Nanobody design against an ADP-ribosyl cyclase from Myrtoideae

A tryptophan, with its broad aromatic ring, marks one side of the site examined here on an ADP-ribosyl cyclase/cyclic ADP-ribose hydrolase from Myrtoideae. The binder is a nanobody, numbered sequentially rather than by an antibody scheme. All structures and binding effects are computational predictions, not measurements.

Target sequence, possibly a single domain: MEHLEGKSLPHGGESSSSSRRDYEVFLNFRGPDTRLTITDSLYGAMIRAGICVFKDDEELRVGEEIGGELLRAISNSKIYIPIFSKDYASSKWCLRELAYMVECRKRGEKVILPIFYGVDASDLKLKTGLYGKALRKHKRQSGEETAKQWEEALREVARIKGWNLTDHG

Starting nanobody: QVQLVESGGGLVQAGGSLRLSCAASGIISNLPIMAWYRQDPGKQRALVARILIGVSPAYDDSVKGRFTISRDNAKNTVHLQMNSLKPEDTAVYYCNALDLGEAKYYWGQGTQVTVSS

The two are predicted to dock like this:
Amino acid sequence: MEHLEGKSLPHGGESSSSSRRDYEVFLNFRGPDTRLTITDSLYGAMIRAGICVFKDDEELRVGEEIGGELLRAISNSKIYIPIFSKDYASSKWCLRELAYMVECRKRGEKVILPIFYGVDASDLKLKTGLYGKALRKHKRQSGEETAKQWEEALREVARIKGWNLTDHG
Amino acid sequence: QVQLVESGGGLVQAGGSLRLSCAASGIISNLPIMAWYRQDPGKQRALVARILIGVSPAYDDSVKGRFTISRDNAKNTVHLQMNSLKPEDTAVYYCNALDLGEAKYYWGQGTQVTVSS
């Protein structure tokens, strides 16, 4: 039994060598903040356009290990869409993926298209305190080096022009 | 908000060529996903070609090898070069773009392409 990242049931977990699906777009988001608002709407719109999208919803992972399928989906995708929300930084999974996305962009032809959903670039730069508590907790739990890598990934993406949205919900 | 304006449609004989253009105006932002659709009378719009920033274009099978989609990111313009036109290519062609911020598609008003035998 498989619980796939994102809302789509078991499509993204396929590992058949003759019919392996290569994703074009990777969505990175915190499900509780965005699933029923911007994330589902954007996913639906892209699916209707025939775009192969990987929707990584950490909340729906059960028994799944961090493995090659996830890393392969990130490295194969050409477009990365991180959707930043009020509690995004509380998710180590989101931050881990973000750091890998930034690393892949440095190595190749990747495009990061950030969406700031109810937050803005100053929050990612840690100037407002919004993400501060979560990152201090991660520093204690995962170590100073890892926390610094995640903070730098946030700052790197904060410098990329993106879309600013108000979170009314 | 984005307004899309198509141009380049018209009447052409079978075997001929047309170049459709679509310019985005209004609030100018990077439109990473743009496409051309066609609509036949009484049918829903169907994808003809799409182009994502950084990704190879995708085409409907009926136009592969004859149509080429391209984009000019500096001008937020997408083009559809239509070669070896056939009477069955006759349709209204629509430019389409996805605004990531609103998770919403924008459509142009359409441009008529008519291919006579």

Initially, binder Leu100 in CDR3 rests against that tryptophan, Trp163, and neighbouring aliphatic residues. In CDR2, Arg50 forms a salt bridge with target Glu24, while Leu52 lies against target Ile51 and Ile79. Each trial mutates the baseline, the best binder so far.

Trial 1. Consider Asn30Lys/Ala103Ile, which is predicted to help binding. In CDR1, Asn30 only grazes target Trp163, whereas lysine lies against it and forms a backbone hydrogen bond. In CDR3, Ile103 keeps alanine's contacts with target Ser41 and Leu42 and also reaches Ile38, plausibly covering more of this greasy helix face. Either mutation may be responsible, and both enter the baseline.

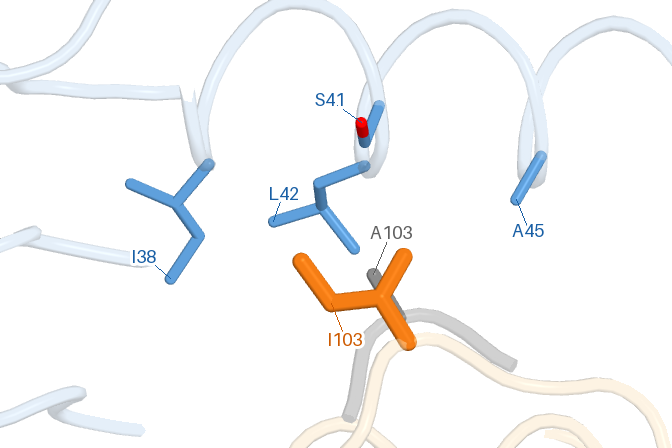
Ala103Ile beside target Ile38, Ser41 and Leu42, with the old side chain gray, the new one orange and target residues blue. Only one of the repeated predictions is pictured each time, with dashes for its possible hydrogen bonds; a bond that most other predictions lack is treated as absent in the text.

Trial 2. Lys30Gln/Ile33Leu is, by prediction, essentially neutral for binding. Gln30 gives up the hydrogen bond and packing at target Trp163, and Leu33, also in CDR1, keeps target Ile51 but loses Met46. These contacts seem dispensable, and the baseline stands.

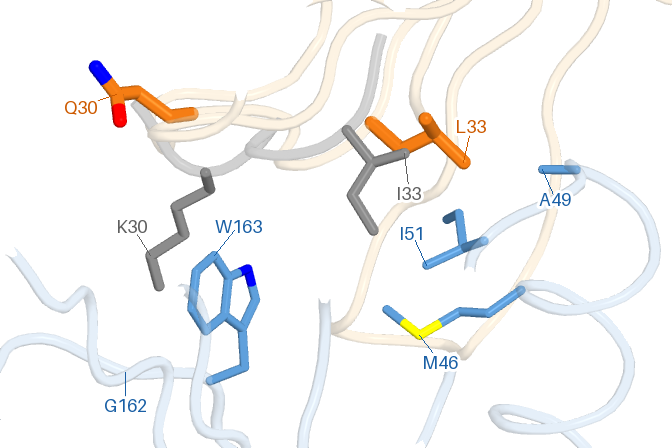
Lys30Gln/Ile33Leu with target Met46, Ile51 and Trp163.

Trial 3. Leu100Val/Tyr105Thr weakens predicted binding. The shorter Val100 retains target Trp163 but exchanges Leu113 for Ile115. Thr105, in CDR3, still touches target Ala45 but lacks tyrosine's hydrogen bond to its backbone. The pose shifts, perhaps because both side chains have less reach, and neither is kept.

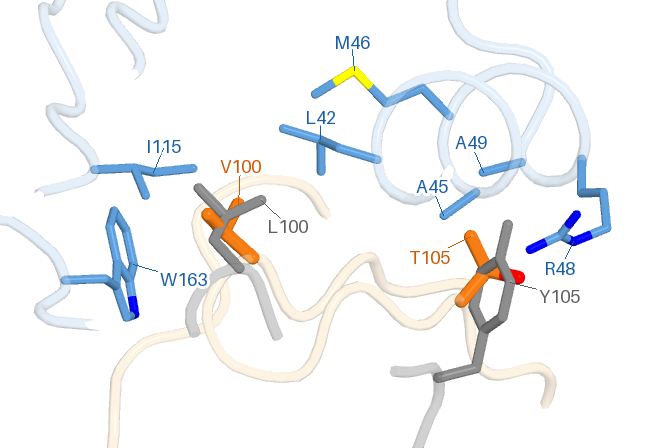
Leu100Val/Tyr105Thr with target Ala45, Ile115 and Trp163.

Trial 4. Pro57Ile/Tyr105Asp is expected to improve binding. Pro57 in CDR2 has no stable partner, whereas isoleucine meets target Leu4 and Gly6 and forms a main-chain hydrogen bond with Lys7, plausibly helped by the amide hydrogen that proline lacks. Asp105 trades target Ala45 for a salt bridge with Arg48. In the shifted pose, binder Leu47 and Ile53 also gain contacts. Both mutations join the baseline.

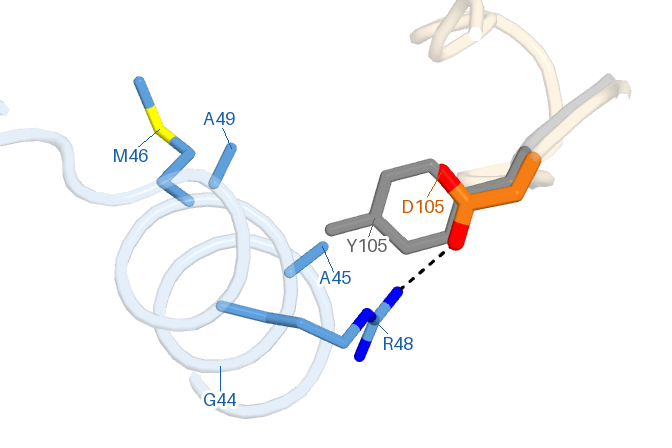
Tyr105Asp with target Ala45 and Arg48.

Trial 5. When Ser56Ile/Gly101Arg is introduced, predicted affinity falls sharply. Ile56 in CDR2 contacts target Glu24, Lys78 and Ile79 but cannot replace serine's hydrogen bond to Glu24, and a nonpolar group beside a carboxylate may be costly. Arg101 in CDR3 rests on target Leu165, which glycine only brushes. Binder Asp61 and Lys64 also lose hydrogen bonds, and the pair is discarded.

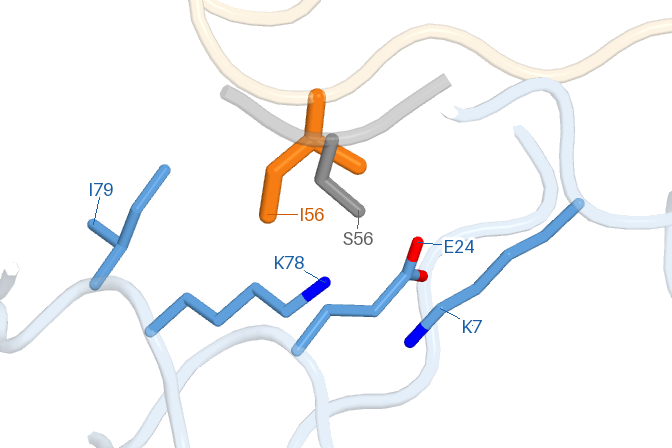
Ser56Ile with target Glu24, Lys78 and Ile79.

Trial 6. Ile53Phe/Gly101Ser appears to impair binding in the model. At position 53 in CDR2, phenylalanine abandons isoleucine's partners, target Ile79 and Val111, for Leu113, and binder Val55 loses target Lys78. Ser101 remains as peripheral as glycine, so the bulky ring is the likelier cause. The baseline is unchanged.

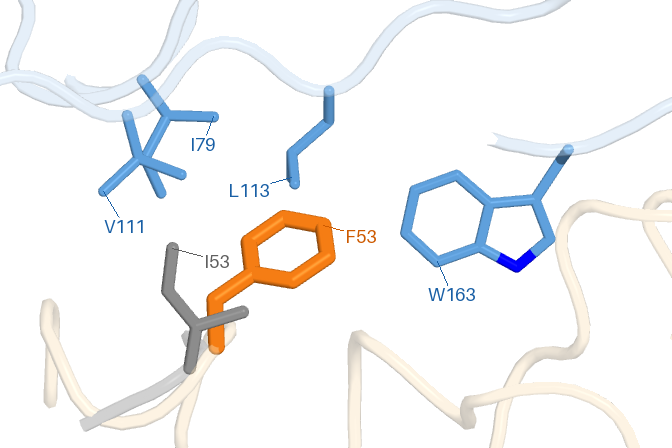
Ile53Phe with target Ile79, Val111 and Leu113.

Trial 7. Consider next Pro32Lys/Ala58Ser, which is predicted to hurt binding severely. Pro32 in CDR1 sits against target Leu113 and Trp163, and Ala58 in CDR2 against target Lys7 and Leu9. Neither replacement holds a stable contact, and the pose moves. Both surfaces probably prefer compact nonpolar partners, and the mutations are dropped.

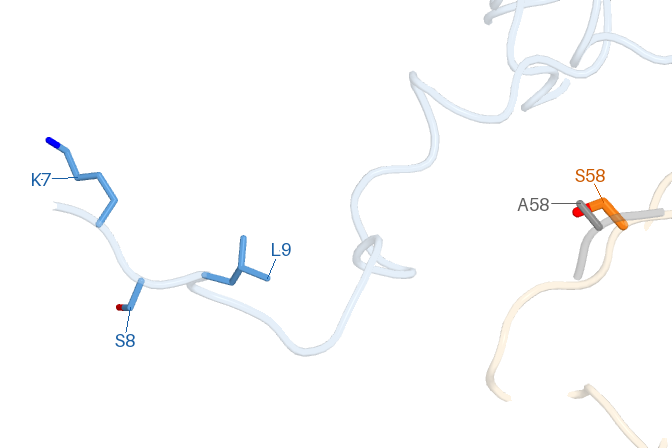
Ala58Ser with target Lys7, Ser8 and Leu9.

Trial 8. Arg50Lys/Tyr59His amounts to a large predicted loss for binding. Arg50 pairs with target Glu24, hydrogen-bonds to the backbone of Ala49 and Gly50, and lies against Ile51. Lysine keeps only Ala49, suggesting that charge alone cannot replace the forked guanidinium group. However, His59 in CDR2 also loses tyrosine's main-chain bonds to target Lys7 and Leu9. The binder adopts a different pose, and the baseline stays.

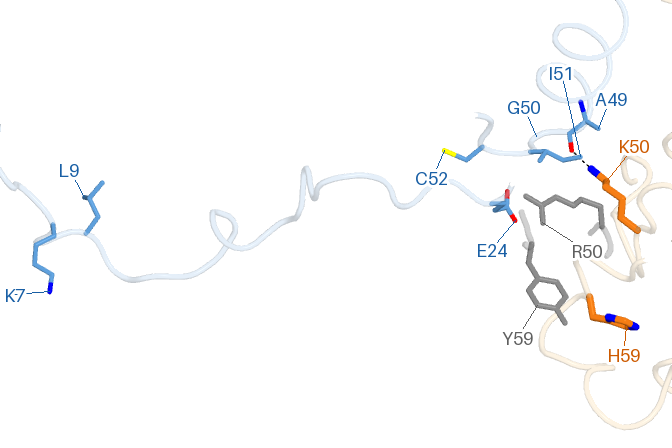
Arg50Lys/Tyr59His with target Lys7, Leu9, Glu24 and Ala49.

Trial 9. Ile53Lys/Ser56Asn/Asp105Tyr has little effect on predicted binding. Lys53 keeps target Val111 and exchanges Ile79 for Leu113, while Asn56 touches target Glu24 without serine's hydrogen bond. Tyr105 surrenders the bridge to target Arg48 but contacts Leu4 and hydrogen-bonds to the backbone of Ala45 and Ala49. Gains and losses may cancel in the shifted pose, and nothing is carried forward.

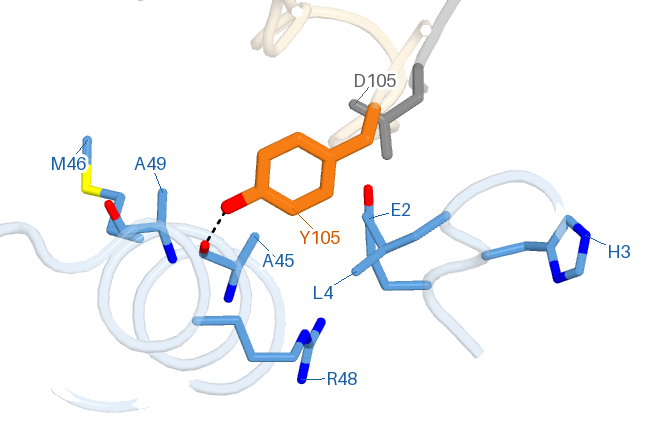
Asp105Tyr with target Leu4, Ala45, Arg48 and Ala49.

Trial 10. Leu100Asn/Ile103Val is expected to weaken binding greatly. Polar Asn100 leaves target Trp163 and only skims Leu42 and Leu165. The smaller Val103 keeps target Ser41 but loses Ile38 and Leu42. Binder Ile53 and Val55 lose contacts too, suggesting that hydrophobic packing in CDR3 helps seat CDR2. Both mutations are rejected.

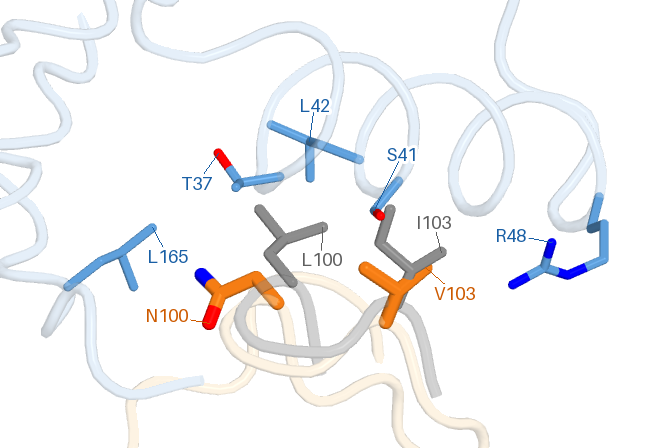
Leu100Asn/Ile103Val with target Ser41, Leu42 and Leu165, the old binder superposed on the new pose.

Trial 11. With Leu98Ile/Asp105Val in the binder, computed affinity drops steeply. In CDR3, Leu98 rests on target Ala45, which isoleucine, branched nearer the backbone, scarcely reaches. Val105 loses the salt bridge to target Arg48 and, unlike tyrosine, offers nothing in exchange. Either loss could matter, and the baseline is retained.

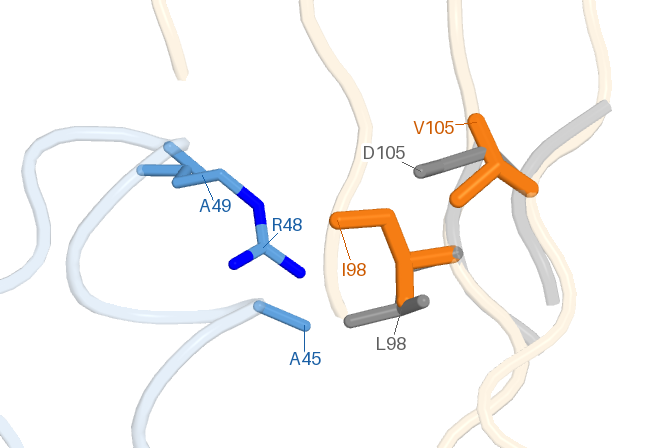
Leu98Ile/Asp105Val with target Ala45, Arg48 and Ala49.

Trial 12. Ile53Gly/Gly101Arg/Asp105His appears to improve modelled binding. Gly53 largely vacates target Ile79 and Val111, and in the shifted pose binder Val55 gains target Glu109, Val111 and a backbone hydrogen bond to Lys78. Removing bulk may let CDR2 settle differently. His105 replaces the bridge to target Arg48 with a hydrogen bond to the Ala45 backbone. Arg101 stays peripheral, and its presence here casts suspicion on Ile56 in trial 5. All three enter the baseline.

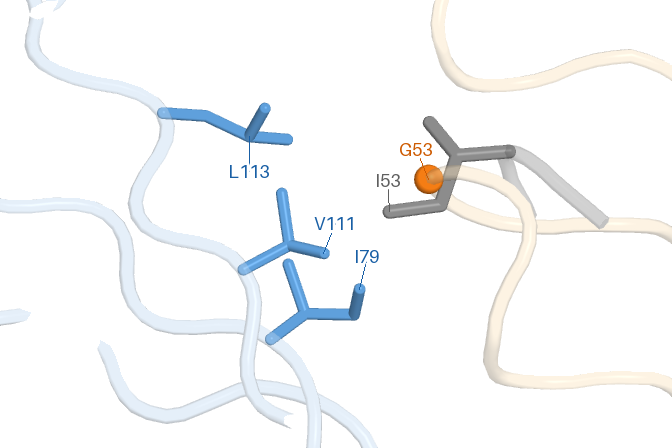
Ile53Gly with target Ile79, Val111 and Leu113.

Trial 13. Consider Arg50His/Val55Arg/Leu100Val, which is predicted to hurt binding badly. It alters the residues that hold target Glu24 and Ile51 (Arg50), Lys78, Glu109 and Val111 (Val55), and Leu113 and Trp163 (Leu100). No reliable pose emerges, so new contacts cannot explain the loss. The set is discarded.

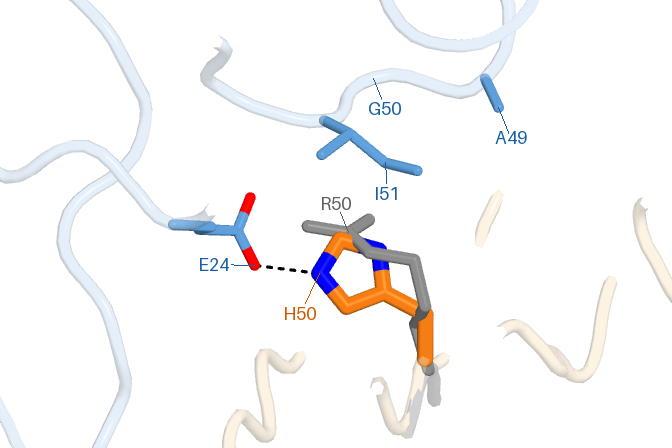
Arg50His with target Glu24, Gly50 and Ile51.

Trial 14. Ser29His/Ser56Asn/His105Asp represents a major predicted loss for binding. His29 in CDR1 loses serine's faint contact with target Trp163, Asn56 moves from target Lys78 to Ile79, and Asp105 trades the bond to target Ala45 for the Arg48 bridge. That bridge apparently cannot offset a shift that separates binder Val55 from target Lys78 and Glu109, and binder Leu100 from target Leu113. The baseline stands.

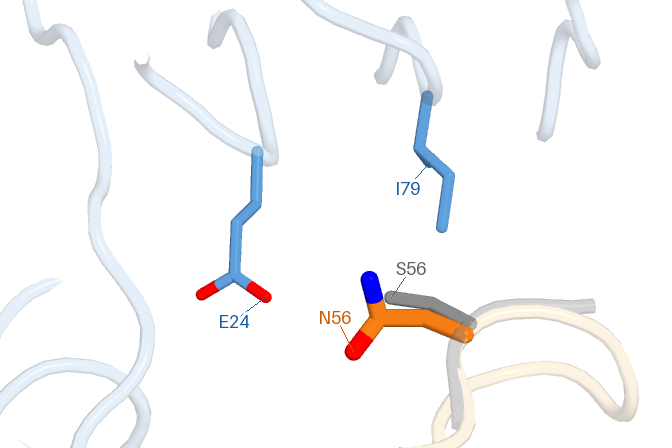
Ser56Asn with target Glu24 and Ile79, the old binder superposed on the new pose.

Trial 15. Gly53Phe/Leu100Met/Arg101Thr greatly weakens predicted binding. Phe53 reaches target Leu113 and Trp163, which glycine does not. Met100 keeps target Trp163 but exchanges Leu113 for Leu42 and Ile115, and Thr101 remains marginal. As the pose shifts, binder Pro32 loses target Leu113 and binder Val55 loses target Lys78 and Glu109, suggesting that the ring displaces useful contacts. None is kept.

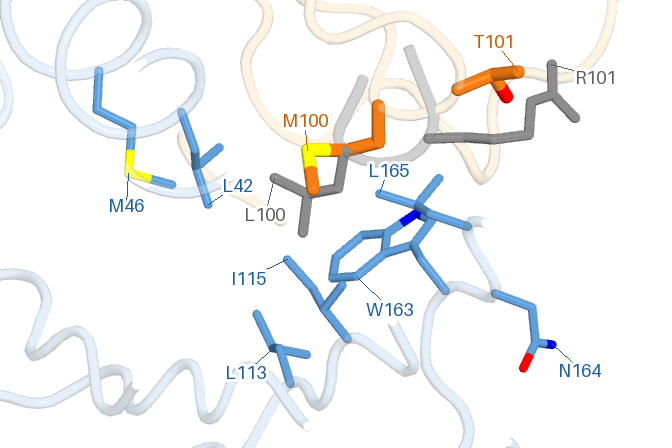
Leu100Met/Arg101Thr with target Leu42, Leu113, Ile115, Trp163 and Leu165.

Trial 16. Gly53Arg/Leu98Gly/Ile103Glu is expected to weaken binding drastically. It adds a long charged chain near target Ile79 and Val111, removes the side chain covering Ala45, and places a carboxylate where isoleucine meets Ile38, Ser41 and Leu42. Lost hydrophobic packing is a plausible cause, but no dependable pose is available to confirm it. The baseline is unchanged.

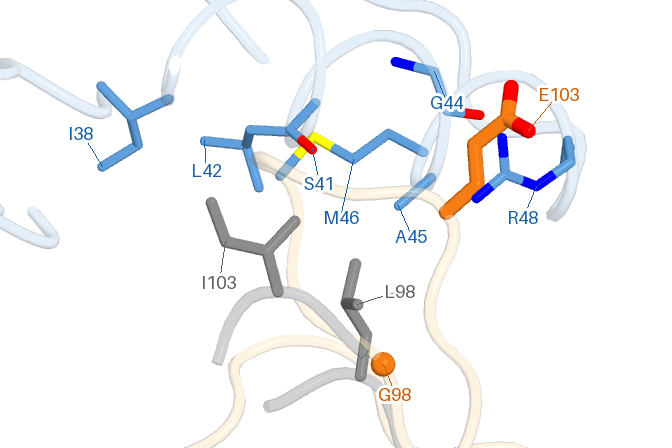
Leu98Gly/Ile103Glu with target Ile38, Leu42 and Ala45, the variant superposed on the earlier design's pose.

The best design is that of trial 12, carrying Asn30Lys/Ile53Gly/Pro57Ile/Gly101Arg/Ala103Ile/Tyr105His. Its interface is confidently modelled, and its predicted binding is far better than that of the starting nanobody.

Final nanobody: QVQLVESGGGLVQAGGSLRLSCAASGIISKLPIMAWYRQDPGKQRALVARILGGVSIAYDDSVKGRFTISRDNAKNTVHLQMNSLKPEDTAVYYCNALDLREIKHYWGQGTQVTVSS

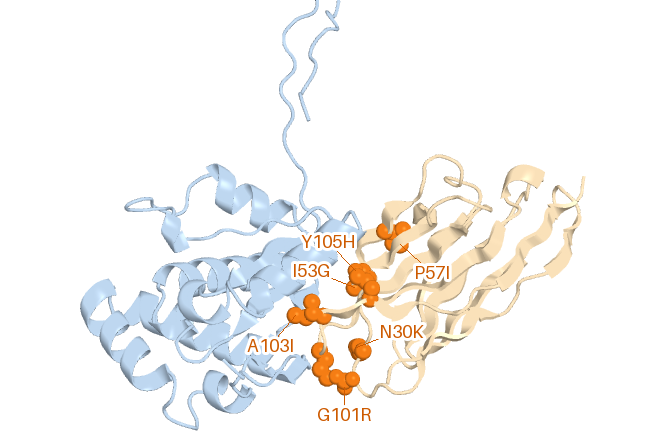
The final complex, with the target pale blue, the binder pale orange and side chains that differ from the start as orange spheres.

Because mutations were always combined, preferences at single positions remain inferences. The predictions favor nonpolar coverage of the target: binder Pro32 and Leu100 on Leu113 and Trp163, binder Ile103 on Ile38 and Leu42, binder Leu98 on Ala45, and binder Leu52 on Ile51 and Ile79. They also favor arginine at binder position 50, opposite target Glu24, and a compact CDR2 with Gly53, Val55 and Ser56 near target Lys78 and Val111. Binder position 105 appears to need a side chain that bonds to the target helix, as histidine, tyrosine and aspartate do, while positions 30 and 101 seem less demanding. The predictions disfavor phenylalanine at binder position 53, isoleucine at 56, replacement of Arg50, and smaller or polar substitutes at 98, 100 and 103.